# Designing a minibinder for an HxlR-family regulator

The target is an HxlR-family transcriptional regulator from Burkholderiaceae. Its site is mostly helical, with a few loop residues, and faces helices 1 and 3 of a 70-residue minibinder.

Target sequence: MTDAIELAVAPFASSRQSCSMEQYVKVLSGAWTLRIFWVLLGGGACRFAEIARTIGDVSPKVLTSQLRVLERGGFIERRVIRAKTPHVEYKLTERGLAIESVFRAMEKVAEDLFPTTGKAE

Starting binder: SRRKRLLRELFGVLESGLARIARLEGDEELRRALGRLSRRFERVVASGDSEEELERIVEAMFRLLFGAAQ

Modelled complex:
């Protein structure tokens, strides 16, 4: 749907689009955002492929875009690991851990706001 | 009334998360902004429980979550 930059801008002041509670809830209750959080909560520091595999059925382009959004918000950290085989890992930041309950609550609120099993996201 | 209950629930969750972030990061500006919104929320609940005003406050809380952190 909207990419990370549009997501960060649209909820805050778009005169073209009302910044409603429903829009914020829809953005925060997106299947990829909560799934990424769950993977990182369970696995700690994870590589891109591990995240993609655990979530299932997500394109690399979509996952890359979502990880960038979370990184720009300071909710996850991307690190280049200098090991025998260098690689990149992602993990929740302290900020991400602090707001995990907000993302969890958004899924429940979306069910209440969008009675037909929530707004697709 | 169902929507008002959801708005009050969202406020509580957002307030808890934002307060935690403000403490974690030492963000005094965030702490003060959160305090102003929290007092406004209390006034609205006490004086008329206007759904429109509750919604505007919750939307401002969301803006704090995404905007003030940058």
């Amino acid at each position: 749907m909207t990419d990370a930059i549009e997501l960060a801008v649209a909820p805050f002041a778009s005169s073209r689009q009302s910044c409603s509670m429903e829009q914020y809830v829809k953005v925060l209750s997106g299947a990829w955002t909560l799934r990424i959080f769950w993977v990182l909560l369970g696995g700690g520091a994870c590589r891109f492929a591990e995240i993609a595999r655990t979530i299932g059925d997500v394109s690399p382009k979509v996952l890359t875009s979502q990880l960038r959004v979370l990184e720009r918000g300071g909710f996850i950290e991307r690190r280049v690991i200098r090991a025998k085989t260098p690689h990149v890992e992602y993990k929740l930041t302290e900020r991400g851990l602090a707001i995990e309950s907000v993302f969890r609550a958004m899924e429940k609120v979306a069910e209440d706001l969008f009675p037909t099993t929530g707004k697709a996201e | 009334s169902r929507r008002k209950r959801l708005l009050r629930e969202l406020f509580g969750v957002l307030e808890s998360g934002l307060a935690r972030i403000a403490r974690l990061e030492g963000d005094e500006e965030l702490r003060r902004a959160l305090g102003r919104l929290s007092r406004r929320f209390e006034r609205v609940v006490a004086s008329g429980d206007s759904e429109e005003e509750l919604e505007r406050i919750v939307e401002a809380m969301f803006r704090l979550l995404f905007g003030a952190a940058q």

No experiments support these structures or binding outcomes; all are computed predictions. Each design modifies the best design so far and is compared with it.

## 1. L65F/Q70L

Binder Leu65 grazes target Arg95 and Ile99, while Gln70 has no steady partner. Does L65F/Q70L make the binder less sticky?

Yes, it is predicted to be less sticky. The binder cannot be placed reliably, so contacts offer no explanation.

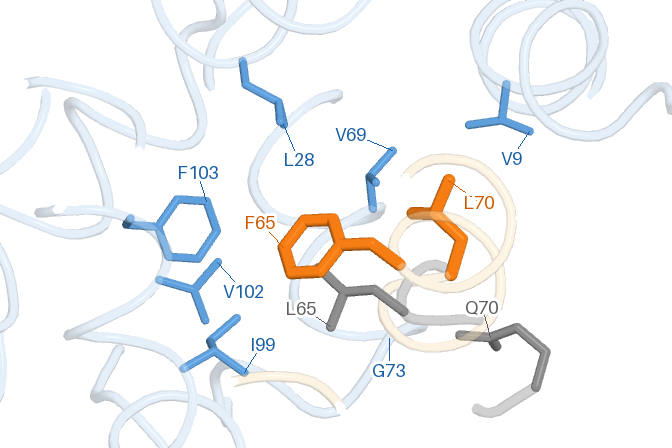
L65F/Q70L near target Gly73, Ile99 and Val102, with old side chains gray, new ones orange and target residues blue. Each close-up shows one of several predicted models, with close polar atoms joined by dashes; the discussion ignores those that don't recur across predictions.

## 2. E55A/A69V

Binder Glu55 lies near the like-charged target Glu22, and Ala69 brushes target Arg95. Is binding impaired by E55A/A69V?

No, predicted binding is preserved. Ala55 makes no lasting contact, and Val69 meets target Gly73 and Arg95. With no net gain, the pair is not kept.

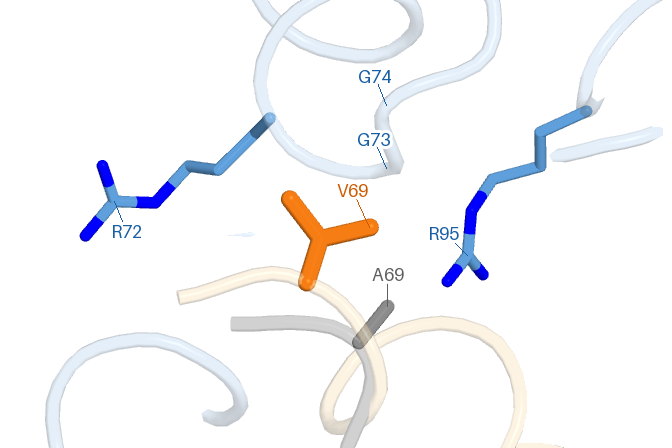
A69V beside target Arg72, Gly73 and Arg95.

## 3. R3T/F62E

Binder Arg3 forms a salt bridge with target Glu22, and Phe62 rests against target Tyr24, Leu28 and Met106. Does R3T/F62E disrupt association?

Yes, modelled association is disrupted, and placement becomes uncertain. Losing the bridge and pushing a charge into a hydrophobic patch could both contribute.

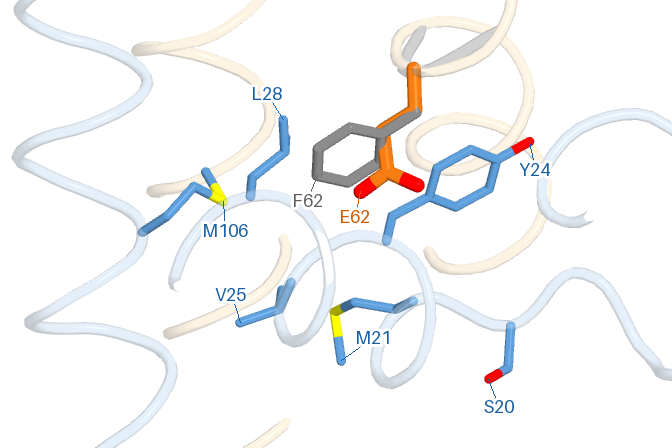
F62E overlaid on the earlier pose, near target Tyr24, Leu28 and Met106.

## 4. E25D

Binder Glu25, on helix 1, forms a salt bridge with target Arg95. Is the E25D variant less sticky?

Yes, it is expected to be less sticky. Asp25 keeps the bridge, but the one between binder Arg3 and target Glu22 disappears and hydrophobic contacts rearrange. The shorter side chain may pull the helix out of position.

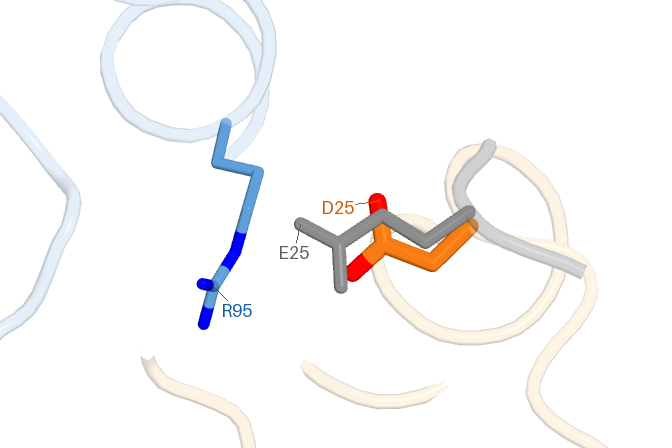
E25D beside target Arg95.

## 5. L14N/F66I

Binder Leu14 skims target Val102, while Phe66 lies against target Phe12 and Leu28. Is binding impaired by L14N/F66I?

Yes, predicted binding is severely impaired, and no dependable arrangement emerges. Asparagine may be too polar here, and isoleucine may lack the ring's reach.

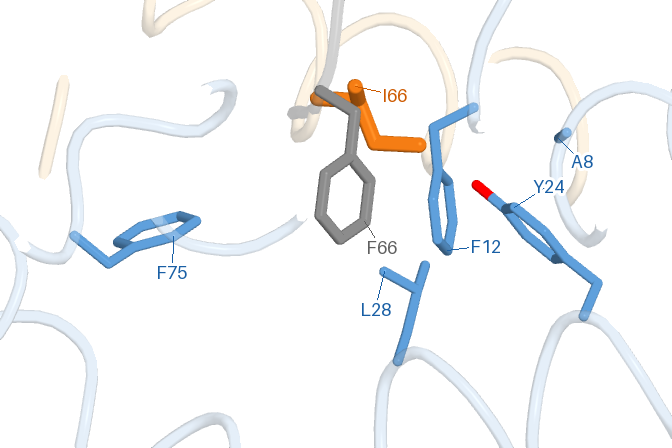
F66I near target Phe12, Tyr24 and Leu28.

## 6. G17A/L24I

On helix 1, binder Gly17 scarcely reaches target Ile99 and Val102, and Leu24 contacts target Glu94. Does G17A/L24I disrupt association?

No, computed association is promoted, and both substitutions carry forward. Ala17 settles against target Ile99, while Ile24 keeps its predecessor's partner. Alanine may fill a small gap and steady the helix, though its effect is not isolated.

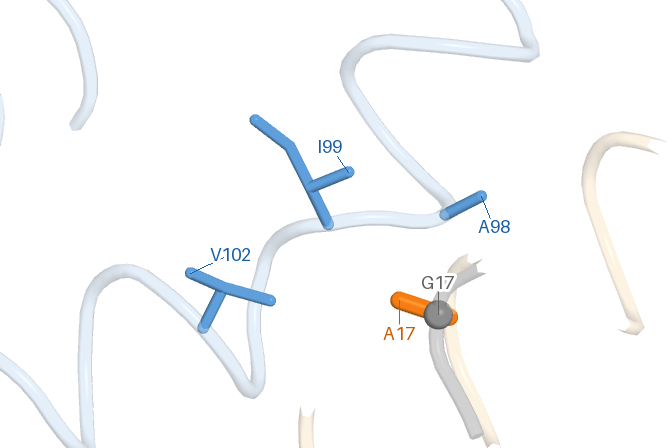
G17A near target Ala98, Ile99 and Val102.

## 7. L6F/V13I

Binder Leu6 touches target Val109, Asp112 and Leu113, and Val13 touches target Ser101, Val102 and Ala105. With L6F/V13I, does the binder become less sticky?

Yes, far less sticky in the prediction, with no trustworthy placement. Both side chains grow, and crowding at position 13 is one possible cause.

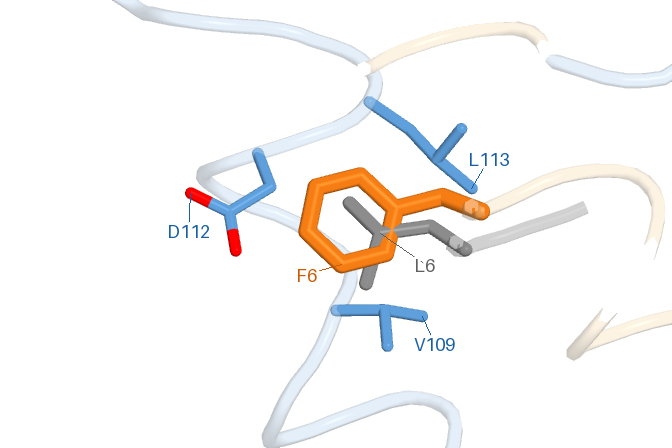
L6F near target Val109, Asp112 and Leu113.

## 8. R20K

Binder Arg20, on helix 1, leans on target Ala98. Is binding impaired by R20K?

Not at all; predicted binding is enhanced, and R20K is kept. Lys20 has the same charge and partner, so local contacts do not explain the gain. Elsewhere, binder Glu59 gains a hydrogen bond to the target's Cys19 backbone, and binder Phe66 reaches target Ile5.

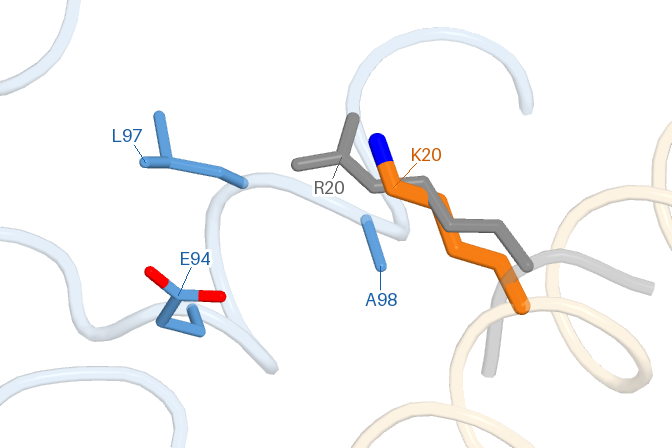
R20K near target Glu94, Leu97 and Ala98.

## 9. V13P/F62M

Binder Val13 meets target Ser101, Val102 and Ala105, while Phe62 meets target Tyr24, Leu28 and Met106. Does V13P/F62M disrupt association?

No, association is predicted to improve, and both carry forward. Pro13 keeps valine's partners, although proline often strains helices. Met62 gives up target Leu28, while binder Leu10 and Phe66 gain target Met106. Compact proline, flexible methionine or both may let their neighbors settle closer.

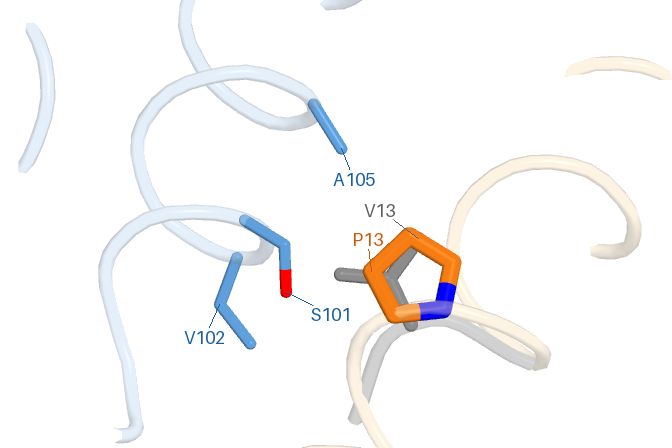
V13P near target Ser101, Val102 and Ala105.

## 10. L7A/E59S

Binder Leu7 contacts target Met21, and Glu59 lies along the target loop at Cys19 and Ser20. Does L7A/E59S reduce stickiness?

No, the design is modelled as about equally sticky and is not adopted. Ala7 only grazes target Met21, but binder Glu55 and Val58 now reach it, perhaps compensating. Ser59 hydrogen-bonds to the target's Cys19 backbone.

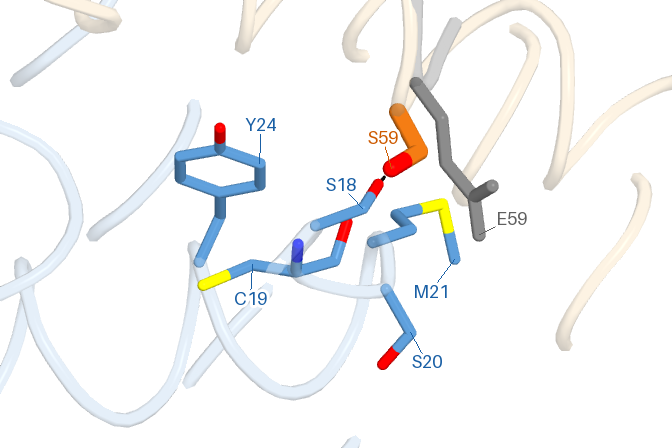
E59S near target Cys19, Ser20 and Met21.

## 11. F66L

Binder Phe66, on helix 3, now nestles among target Phe12, Tyr24, Leu28, Phe75, Val102, Phe103 and Met106. Is binding impaired by F66L?

Yes, computed binding is impaired. Leu66 retains only target Tyr24 and Phe75. Although hydrophobic, leucine seems too small to fill this aromatic-rich pocket.

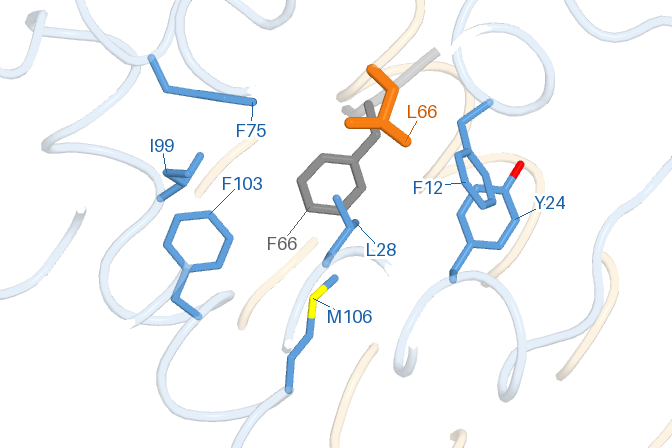
F66L among target Phe12, Tyr24, Phe75 and Phe103.

## 12. E59Y/F66L

Binder Glu59 borders target Cys19 and Ser20, and Phe66 fills that same pocket. Does E59Y/F66L disrupt association?

Yes, predicted association is badly disrupted, leaving the binder's position unresolved. Since F66L alone costs less, bulky Tyr59 probably adds a penalty beside the target loop.

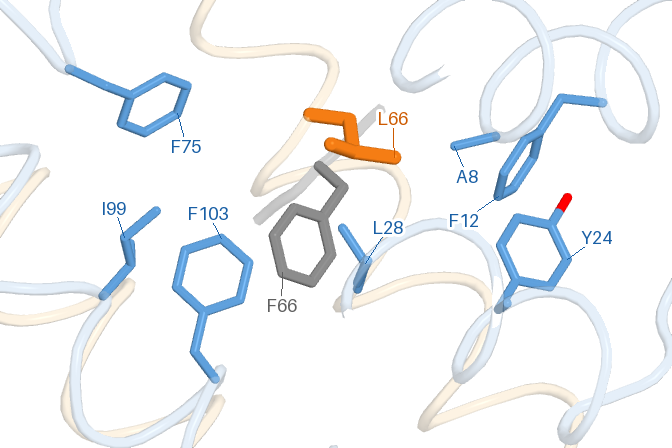
F66L near target Ala8, Phe12, Tyr24 and Phe75.

## 13. A17S

Binder Ala17 sits against target Ile99. With A17S, is the binder less sticky?

No, it is expected to be about as sticky, and alanine stays. Ser17 keeps the contact and hydrogen-bonds to target Ser101 and the Ala98 backbone. These bonds may merely repay the cost of taking a hydroxyl out of water.

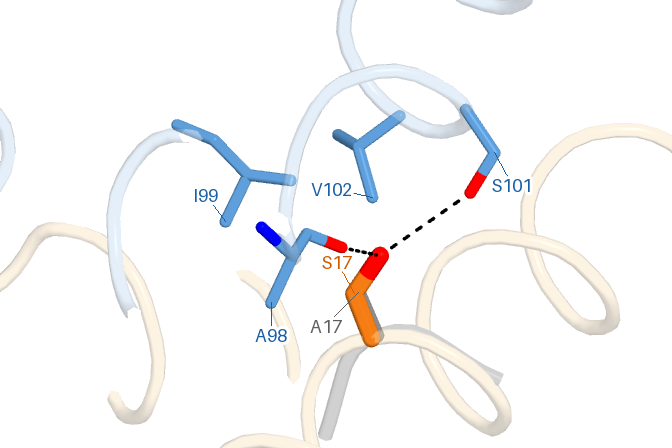
A17S near target Ala98, Ile99 and Ser101.

## 14. L6Y/L64W

Binder Leu6 contacts target Met21, Val109, Asp112 and Leu113, while Leu64 brushes target Arg95. Is binding impaired by L6Y/L64W?

No, modelled binding is preserved, though neither substitution is kept. Tyr6 adds a hydrogen bond to target Asp112, and Trp64 meets target Phe12 and Arg95. The pose shifts and binder Arg2 loses its salt bridge to target Asp112, possibly cancelling those gains.

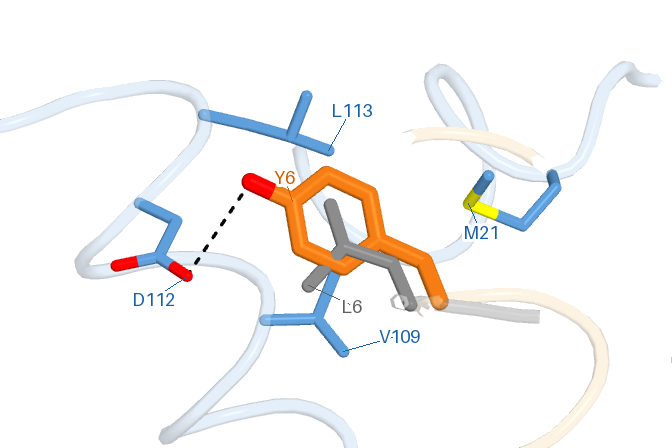
L6Y near target Met21, Val109 and Asp112.

## 15. L10R/A69Y

Binder Leu10 sits among target Met21, Ala105, Met106 and Val109, and Ala69 touches target Gly73. Does L10R/A69Y disrupt association?

Yes, computed association is greatly disrupted, with no reliable bound arrangement. Burying arginine's charge is probably costly, and tyrosine may be cramped.

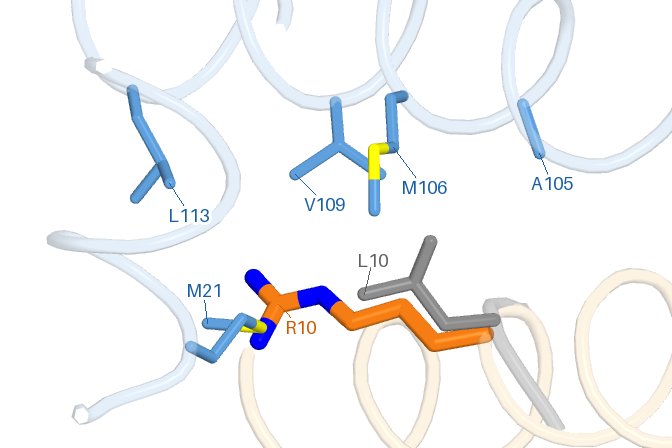
L10R overlaid on the earlier pose, near target Met21, Met106 and Val109.

## 16. R5K/L10W

Binder Arg5 forms a salt bridge with target Asp112, and Leu10 occupies the hydrophobic patch just described. Does R5K/L10W make the binder less sticky?

Yes, it is predicted to be much less sticky. Lys5 loses the bridge, while Trp10 trades target Ala105 and Met106 for Val25, suggesting that its large ring fits poorly. Either change could matter.

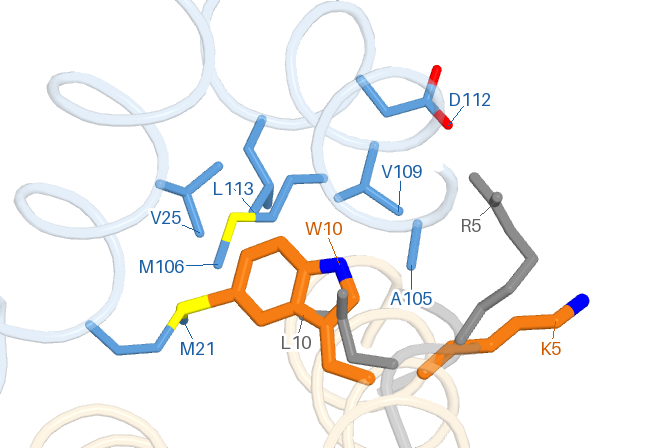
R5K/L10W near target Met21, Val25, Val109 and Asp112.

## 17. A17F/L65Q

Binder Ala17 and Leu65 both touch target Ile99, and Leu65 also meets target Val102. Is binding impaired by A17F/L65Q?

Yes, predicted binding is heavily impaired, and the pose is uncertain. Phenylalanine may overfill a small space, while glutamine brings polarity to a hydrophobic surface.

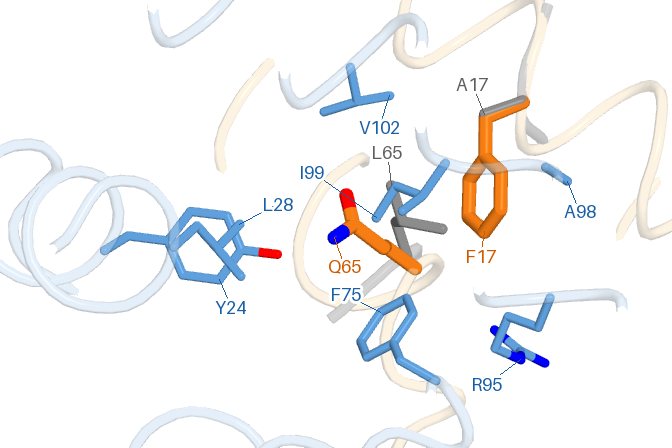
A17F/L65Q near target Ala98, Ile99 and Val102.

## What do the predictions favor?

The overall best is design 9, carrying V13P/G17A/R20K/L24I/F62M. It is predicted to bind far better than the start, with a confidently modelled interface.

Final binder: SRRKRLLRELFGPLESALAKIARIEGDEELRRALGRLSRRFERVVASGDSEEELERIVEAMMRLLFGAAQ

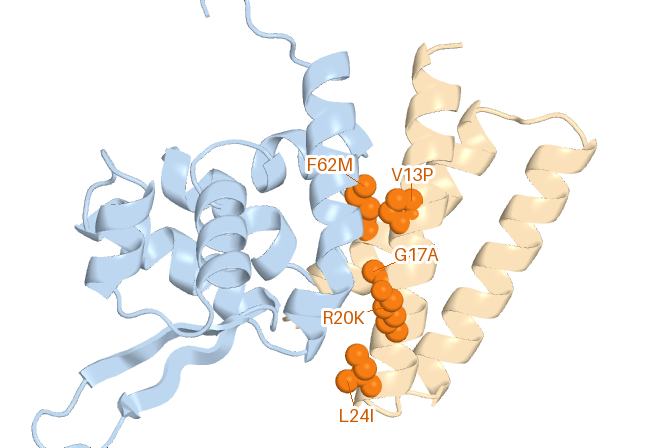
The final complex, with the target pale blue, the binder pale orange and side chains that differ from the start as orange spheres.

The predictions favor a hydrophobic center built from binder Leu6, Leu10, Met62, Leu65 and Phe66, with the clearest evidence for the aromatic ring at 66. Along helix 1 they favor compact proline at 13, alanine or serine at 17, and lysine over arginine at 20. Pro13 and Met62 are supported only as a pair, as are Ala17 and Ile24.

At the edges, binder Arg2 and Arg5 pair with target Asp112, and binder Arg3 with target Glu22. Opposite target Arg95, glutamate at 25 is preferred to aspartate.

Shrinking Phe66 is best avoided. Paired substitutions also caution against charge at 10 or 62, large rings at 10, 17 or 59, and polar side chains at 14 or 65.